# Designing a minibinder for an archaeal metallopeptidase domain protein

The target is a metallopeptidase domain-containing protein from Candidatus Aenigmatarchaeota archaeon.

Target sequence: MNFFEQEFAKADDFTKLFDLVKLCVNEVLGRSRAGIMLGLSPLGTSPQGFIGAYHQLGSNLIVLNESLLQRIGRQRPELLKHHVFHLLLHEYVHSLGIVDEQSTRLLTEAVTEKVFGPEHILSMVAKNFEKYLPDLRHAPADFQPPEQAHITLLDSFGQEDVGYIG

Starting binder sequence: MSLKEIVKKLMEKYQKEFSKLSKKERLKSLQNSPLYKIDFDGNILYISLIQDPNKDIVYANVYKPDGSGVFLAKLDKGKIKIKEQ

Predicted structure:
Amino acid sequence: MNFFEQEFAKADDFTKLFDLVKLCVNEVLGRSRAGIMLGLSPLGTSPQGFIGAYHQLGSNLIVLNESLLQRIGRQRPELLKHHVFHLLLHEYVHSLGIVDEQSTRLLTEAVTEKVFGPEHILSMVAKNFEKYLPDLRHAPADFQPPEQAHITLLDSFGQEDVGYIG
Amino acid sequence: MSLKEIVKKLMEKYQKEFSKLSKKERLKSLQNSPLYKIDFDGNILYISLIQDPNKDIVYANVYKPDGSGVFLAKLDKGKIKIKEQ
């Protein structure tokens, strides 16, 4: 099992999974973007369409639709990590300044295939995303979340120490 | 003054400004989080700040112009944690 597959298997939280996304993009595209935090927000899922994640152009935040992740976790828990990886990769590519959705989709597929191979589950999710999630819409670069959206930021610092530093 | 001390002072100033904001105002601020460009010992660095919309916690991301990270910081109740990148 190569390094990327080992790191995918070991990733047990969204922040570690996002770190791997960034490594994959750097490996294939030679590009990176630091300073992005992840958030969760229950944005809903509806038959008329919903977004899986968003990144507002110029922001330092990628938000995952917690409602969608909960739905996948109930229906196909074995594919939750794969879907989250794909969503993060798609939005991360946007954060590099790639606004065009077709270009972003092609890059997402190319990165996944180059790192994991065209027959890997991650590549199958990237190529067949509409079959897995037919009502999904990718958020446009100017997406505005609902005014009353609740966003939970994910940090990587773990439990707080009991001491104070003045 | 060290880089970490500069970043800590920026985070404290930002947290003080944000302590007066409602949760809705903090949520809206996430769209346009502060970004500072500094020259530190001849190196250009970017410092982006993010206020937690639910808590009095500020995060800082310090990175180079090429997008590579230097460190992350968290300010919570006067205590700062640093994670090197």

All structures here, and all verdicts on whether binding rises, falls or holds, are computed rather than measured.

## Helix 2 and the binder's sheet

Round 1. Is mutating the binder's leucine 30 to tryptophan, serine 33 to glycine and alanine 73 to leucine likely to harm binding?

Prediction: Yes, likely harmful. Leu30, on helix 2, rests against target Leu61, and tryptophan also reaches target Ile151 and Leu153. However, neighbouring binder Gln31 leaves target Gln56 and Gln144, so the large ring may displace the helix. Blame cannot be divided among the mutations, and none is kept.

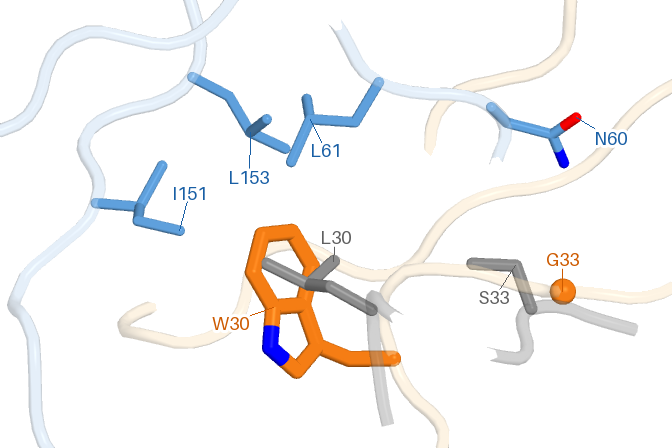
Leucine 30 to tryptophan and serine 33 to glycine near target Asn60, Leu61, Ile151 and Leu153, with old side chains gray, new ones orange and target residues blue. These views use one predicted model apiece and draw its polar contacts as dashes; the text counts only contacts that most of the models share.

Round 2. Would mutating asparagine 54 to aspartate and leucine 72 to lysine hurt the interaction?

Prediction: No, it should actually help. Loop residue 54 keeps its hydrogen bond to target His150 but loses one to the backbone of target Ile151. On strand 4, Lys72 lies against target Phe157 as leucine did, and its polar tip adds hydrogen bonds to target Ser156. This variant becomes the working design.

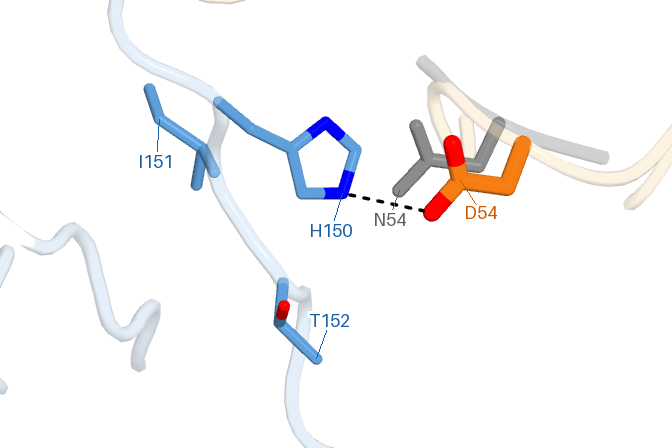
Asparagine 54 to aspartate beside target His150, Ile151 and Thr152.

Round 3. Does mutating lysine 72 to leucine and alanine 73 to isoleucine leave binding unchanged?

Prediction: Yes, about unchanged, so the working design stands. Leu72 gives up the bonds to target Ser156, while binder Tyr59 gains one to target Asp155. Residue 73 still only grazes target Phe157. Lys72 thus looks dispensable, perhaps because other bonds compensate.

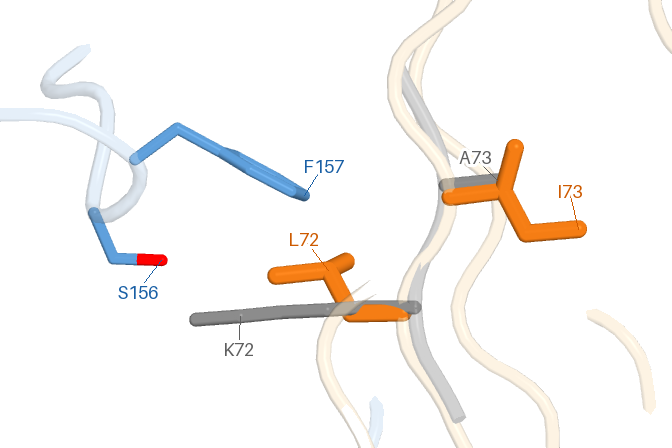
Lysine 72 to leucine and alanine 73 to isoleucine near target Ser156 and Phe157.

Round 4. Does mutating leucine 30 to aspartate and alanine 73 to tyrosine improve binding?

Prediction: No, it makes binding far worse, and both are dropped. No reliable pose emerges, so the new contacts are unknown. Putting a charge where leucine met the nonpolar target Leu61 and Ile151 is a plausible cause, though the bulky tyrosine may contribute.

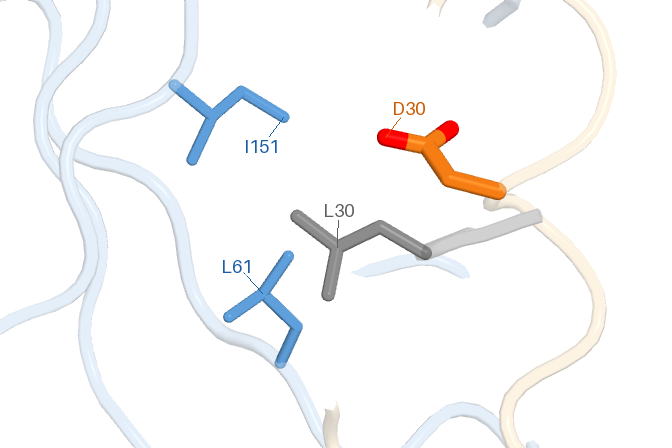
Leucine 30 to aspartate, laid onto the earlier design's pose, near target Leu61 and Ile151.

Round 5. Is mutating lysine 8 to tyrosine, lysine 28 to threonine and leucine 30 to tryptophan likely to be harmful?

Prediction: Yes, likely harmful, and none is kept. Tyr8, on helix 1, finds no lasting partner, Thr28 meets target Glu147, and Trp30 touches the same residues as leucine. Binder contacts with target Tyr164 and Ile165 are lost. A second setback involving Trp30 suggests, without proving, that bulk is unwelcome there.

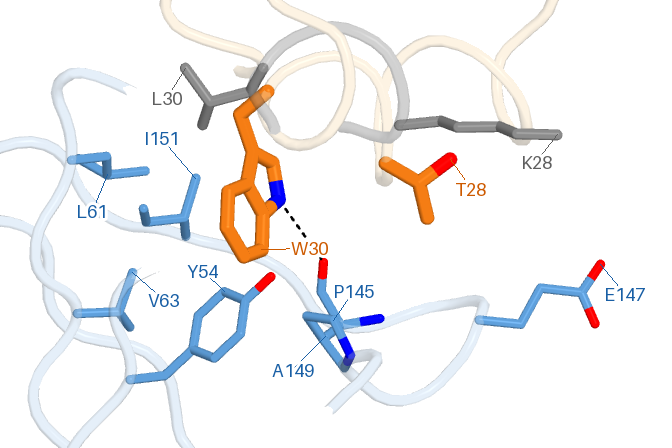
Leucine 30 to tryptophan and lysine 28 to threonine among target residues including Leu61, Glu147 and Ile151.

Round 6. Could mutating isoleucine 47 to valine and asparagine 61 to phenylalanine hurt the interaction?

Prediction: No, it should help, and both join the working design. On strand 3, Asn61 lay against target Gly35, whereas phenylalanine also covers target Met37, a suitable nonpolar partner for a ring. Residue 47 makes no lasting target contact in either form, so Phe61 is the likelier contributor, although it is not tested alone.

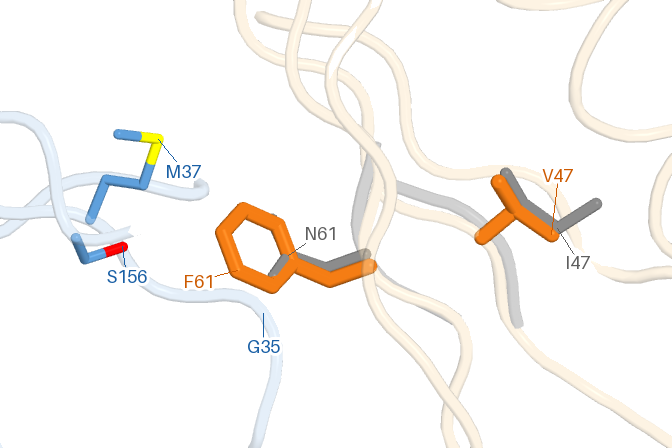
Asparagine 61 to phenylalanine and isoleucine 47 to valine with target Gly35, Met37 and Ser156.

Round 7. Does binding stay the same on mutating leucine 27 to methionine, serine 68 to aspartate and lysine 83 to leucine?

Prediction: Yes, roughly. On helix 2, Met27 keeps target His150 and trades target Gln148 and Ala149 for Ile151. Asp68 gains a hydrogen bond to target Ser32, and Leu83 settles against target Phe157. These contacts bring no clear advantage, and the mutations are left behind.

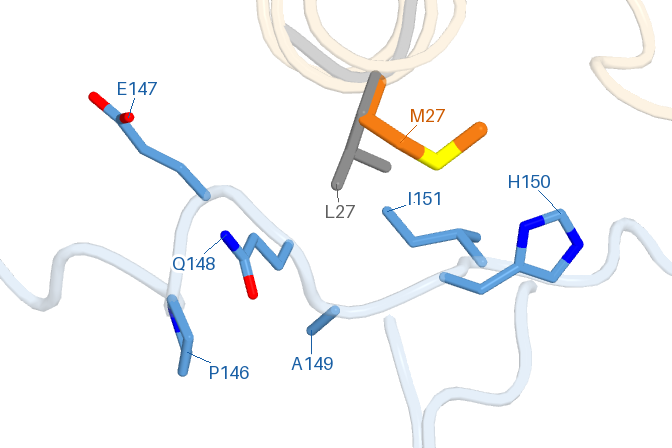
Leucine 27 to methionine beside the target stretch from Pro146 to Ile151.

Round 8. Does mutating leucine 30 to valine, leucine 35 to threonine and glutamine 51 to asparagine improve binding?

Prediction: Yes, and all three enter the working design. On strand 1, Thr35 hydrogen-bonds to target Asn60, which leucine's side chain cannot do, and binder Ser48 also gains a bond to it. Val30 stays nonpolar but only brushes target Leu61, Ile151 and Leu153, while residue 51 remains marginal. The smaller valine may let the polar groups settle together, but the individual effects are unresolved.

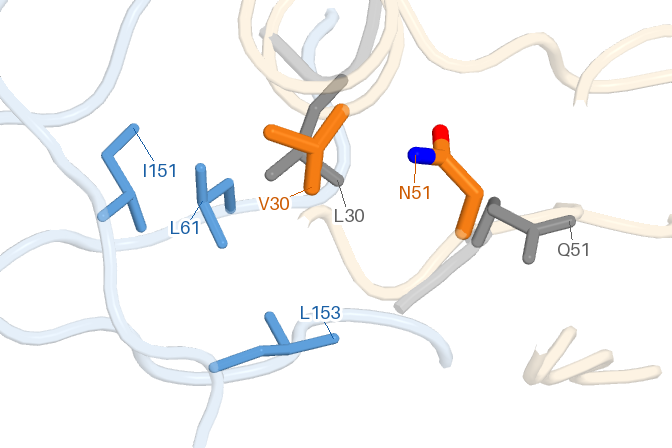
Leucine 30 to valine and glutamine 51 to asparagine near target Leu61, Ile151 and Leu153.

## The loops and the interface rim

Round 9. Is mutating glycine 67 to leucine and alanine 73 to glutamine likely to harm binding?

Prediction: Yes, likely harmful, so neither is kept. Loop residue 67 retains its backbone bond to target Ala34 and now touches target Arg33, but loses its bond to target Ser32. Binder Ser33 and Thr35 also lose bonds to target Asn60. Since Gln73 hardly meets the target, the loop may need glycine's flexibility.

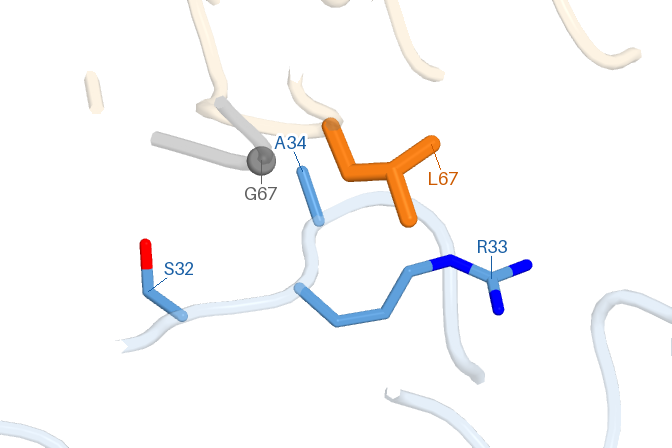
Glycine 67 to leucine beside target Ser32, Arg33 and Ala34.

Round 10. Would mutating lysine 24 to arginine and leucine 49 to alanine hurt the interaction?

Prediction: No, it probably stays the same. Lys24 only skimmed target Gln148, whereas arginine forms a salt bridge with target Glu147. Residue 49 still scarcely reaches target Asn60. Competition from water may limit the bridge's value, and neither mutation is adopted.

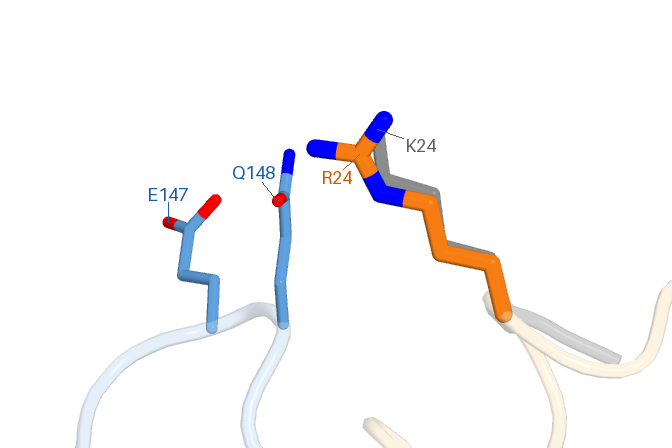
Lysine 24 to arginine near target Glu147 and Gln148.

Round 11. Does mutating leucine 21 to methionine and serine 68 to threonine leave binding unchanged?

Prediction: Yes, essentially, and the working design stands. Loop residue 21 has no lasting target partner either way. Thr68 loses serine's backbone hydrogen bond to target Ser32, which suggests that this bond is not critical.

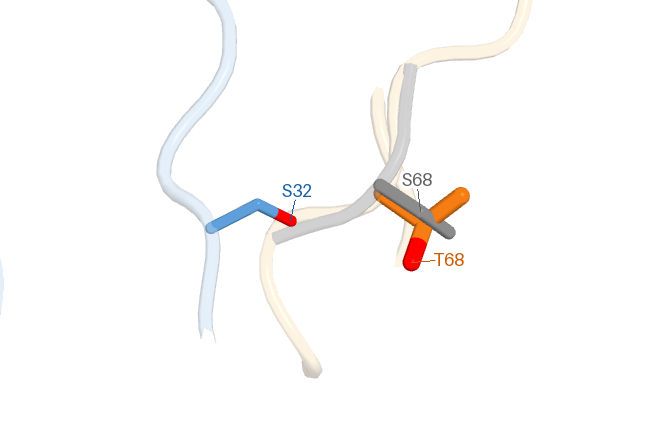
Serine 68 to threonine beside target Ser32.

Round 12. Does mutating serine 48 to proline and lysine 74 to arginine improve binding?

Prediction: No, it is roughly neutral, and neither is kept. On strand 2, Pro48 replaces a hydrogen bond to target Asn60 with simple packing. On strand 4, Arg74 preserves lysine's salt bridge to target Asp155 and contact with target Phe157, so either long, positive side chain seems to serve.

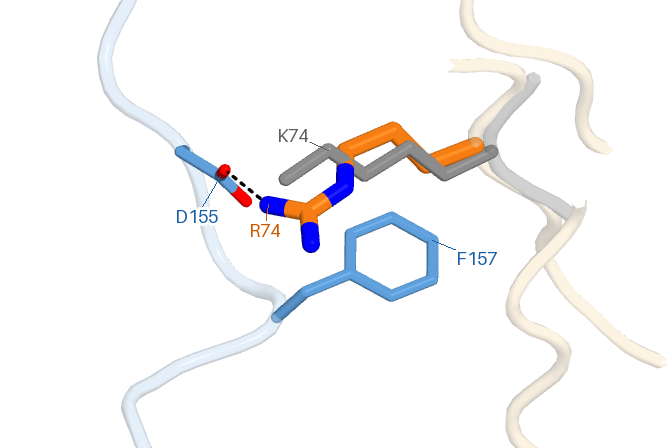
Lysine 74 to arginine with target Asp155 and Phe157.

Round 13. Is mutating lysine 23 to threonine and glycine 78 to glutamate likely to be harmful?

Prediction: No, likely neutral. Residue 23 loses only a glancing touch on target His150, and loop residue 78 makes no persistent contact before or after. Both seem peripheral, and neither mutation carries forward.

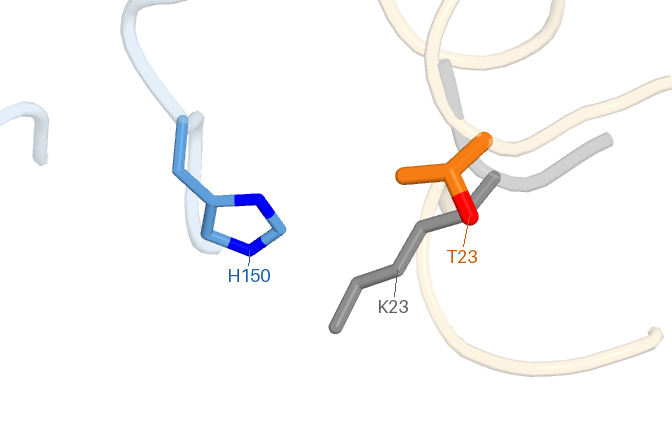
Lysine 23 to threonine near target His150.

## Strand 3 and its flanking loops

Round 14. Could mutating phenylalanine 61 to leucine and glycine 67 to arginine hurt the interaction?

Prediction: Yes, it likely does, and both are dropped. Leu61 keeps target Gly35 but exchanges target Met37 for Ile36. Arg67 loses the bond to target Ser32 and brings a positive charge close to target Arg33, which probably repels it. As in round 9, replacing Gly67 coincides with lost bonds to target Asn60.

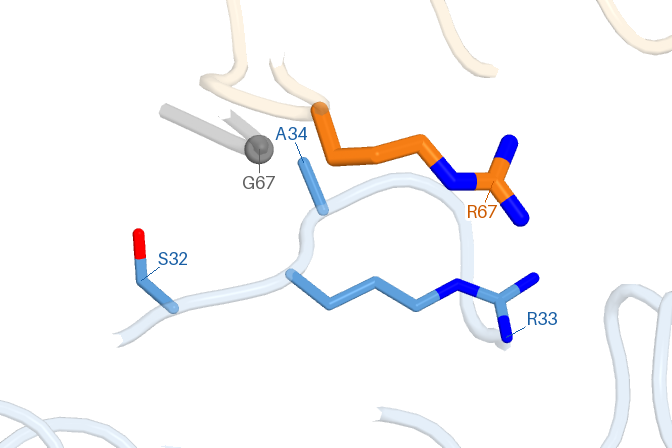
Glycine 67 to arginine beside target Ser32, Arg33 and Ala34.

Round 15. Does mutating phenylalanine 61 to leucine, alanine 73 to glycine and lysine 74 to arginine leave binding unchanged?

Prediction: Yes, about unchanged, so none is adopted. Leu61 covers target Gly35 and Met37 as the ring did, and adds target Ile36. Gly73 stays marginal, and Arg74 keeps the salt bridge. Leucine's acceptability here points to Arg67 as the likelier problem in round 14.

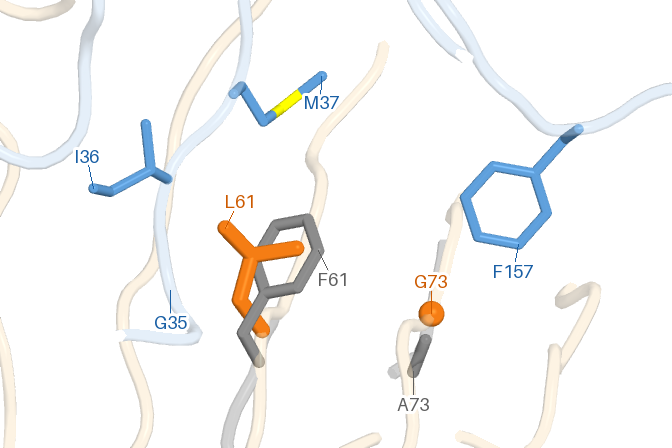
Phenylalanine 61 to leucine and alanine 73 to glycine with target Gly35, Ile36, Met37 and Phe157.

Round 16. Does mutating lysine 23 to methionine and aspartate 54 to glutamate improve binding?

Prediction: No, it is roughly neutral, and the working design stands. Met23 has no lasting target contact. The longer Glu54 keeps the hydrogen bond to target His150 and also leans against it, so either acid appears adequate.

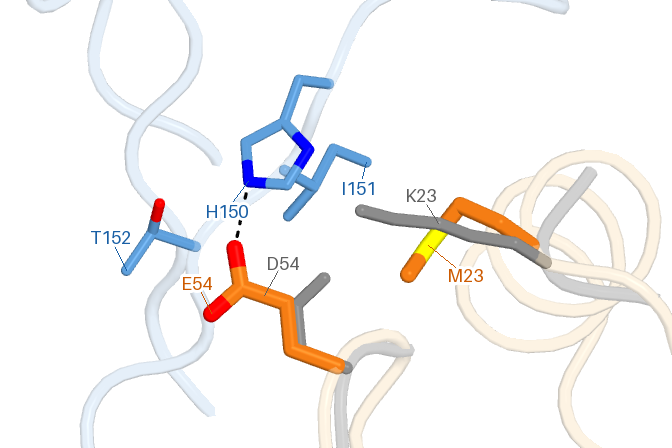
Aspartate 54 to glutamate and lysine 23 to methionine near target His150, Ile151 and Thr152.

Round 17. Is mutating phenylalanine 61 to glutamine and aspartate 66 to threonine likely to harm binding?

Prediction: No, likely neutral, and neither is kept. Gln61 loses contact with target Met37 but hydrogen-bonds to the backbone of target Gly35 and Ile36, which may offset the lost packing. Loop residue 66 still only brushes target Ser32.

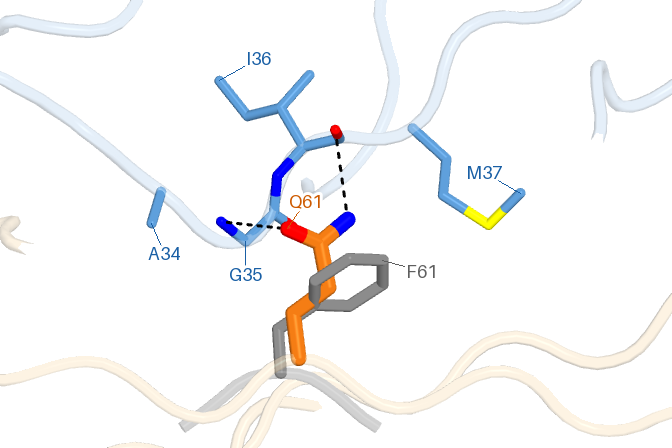
Phenylalanine 61 to glutamine beside target Ala34, Gly35, Ile36 and Met37.

## The whole interface

The best design overall is the working design from round 8, which combines the mutations of rounds 2, 6 and 8 and is predicted to bind far better than the start.

Final binder sequence: MSLKEIVKKLMEKYQKEFSKLSKKERLKSVQNSPTYKIDFDGNILYVSLINDPDKDIVYAFVYKPDGSGVFKAKLDKGKIKIKEQ

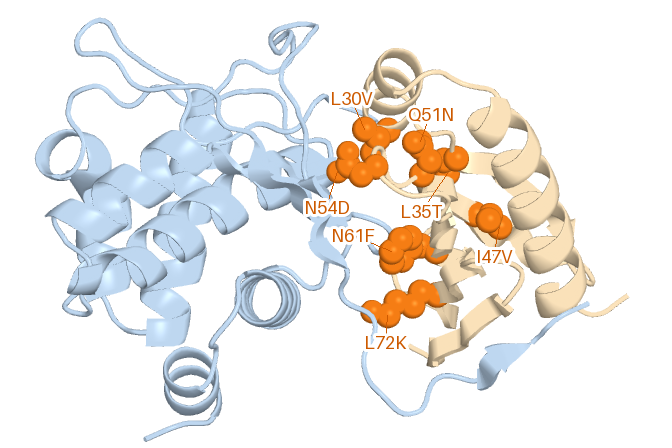
The final complex, with the target pale blue, the binder pale orange and side chains that differ from the start as orange spheres.

The predictions favor a binder sheet that covers target Ala34, Gly35 and Met37 with nonpolar or aromatic side chains, here Ile50, Tyr59, Phe61 and Tyr63. Of these, only position 61 is varied, and it also accepts leucine or glutamine. On helix 2, they favor leucine or methionine at 27 and a modest nonpolar residue at 30.

Around this core, they favor hydrogen bonds to target Asn60 from binder Ser33 and Thr35, an acid at 54 facing target His150, and lysine or arginine at 74 opposite target Asp155. Either lysine or leucine at 72 can lie against target Phe157.

They disfavor tryptophan or aspartate at binder position 30, and leucine or arginine in place of Gly67, although each is tested only alongside other mutations. Extra contacts at the rim often bring no predicted gain.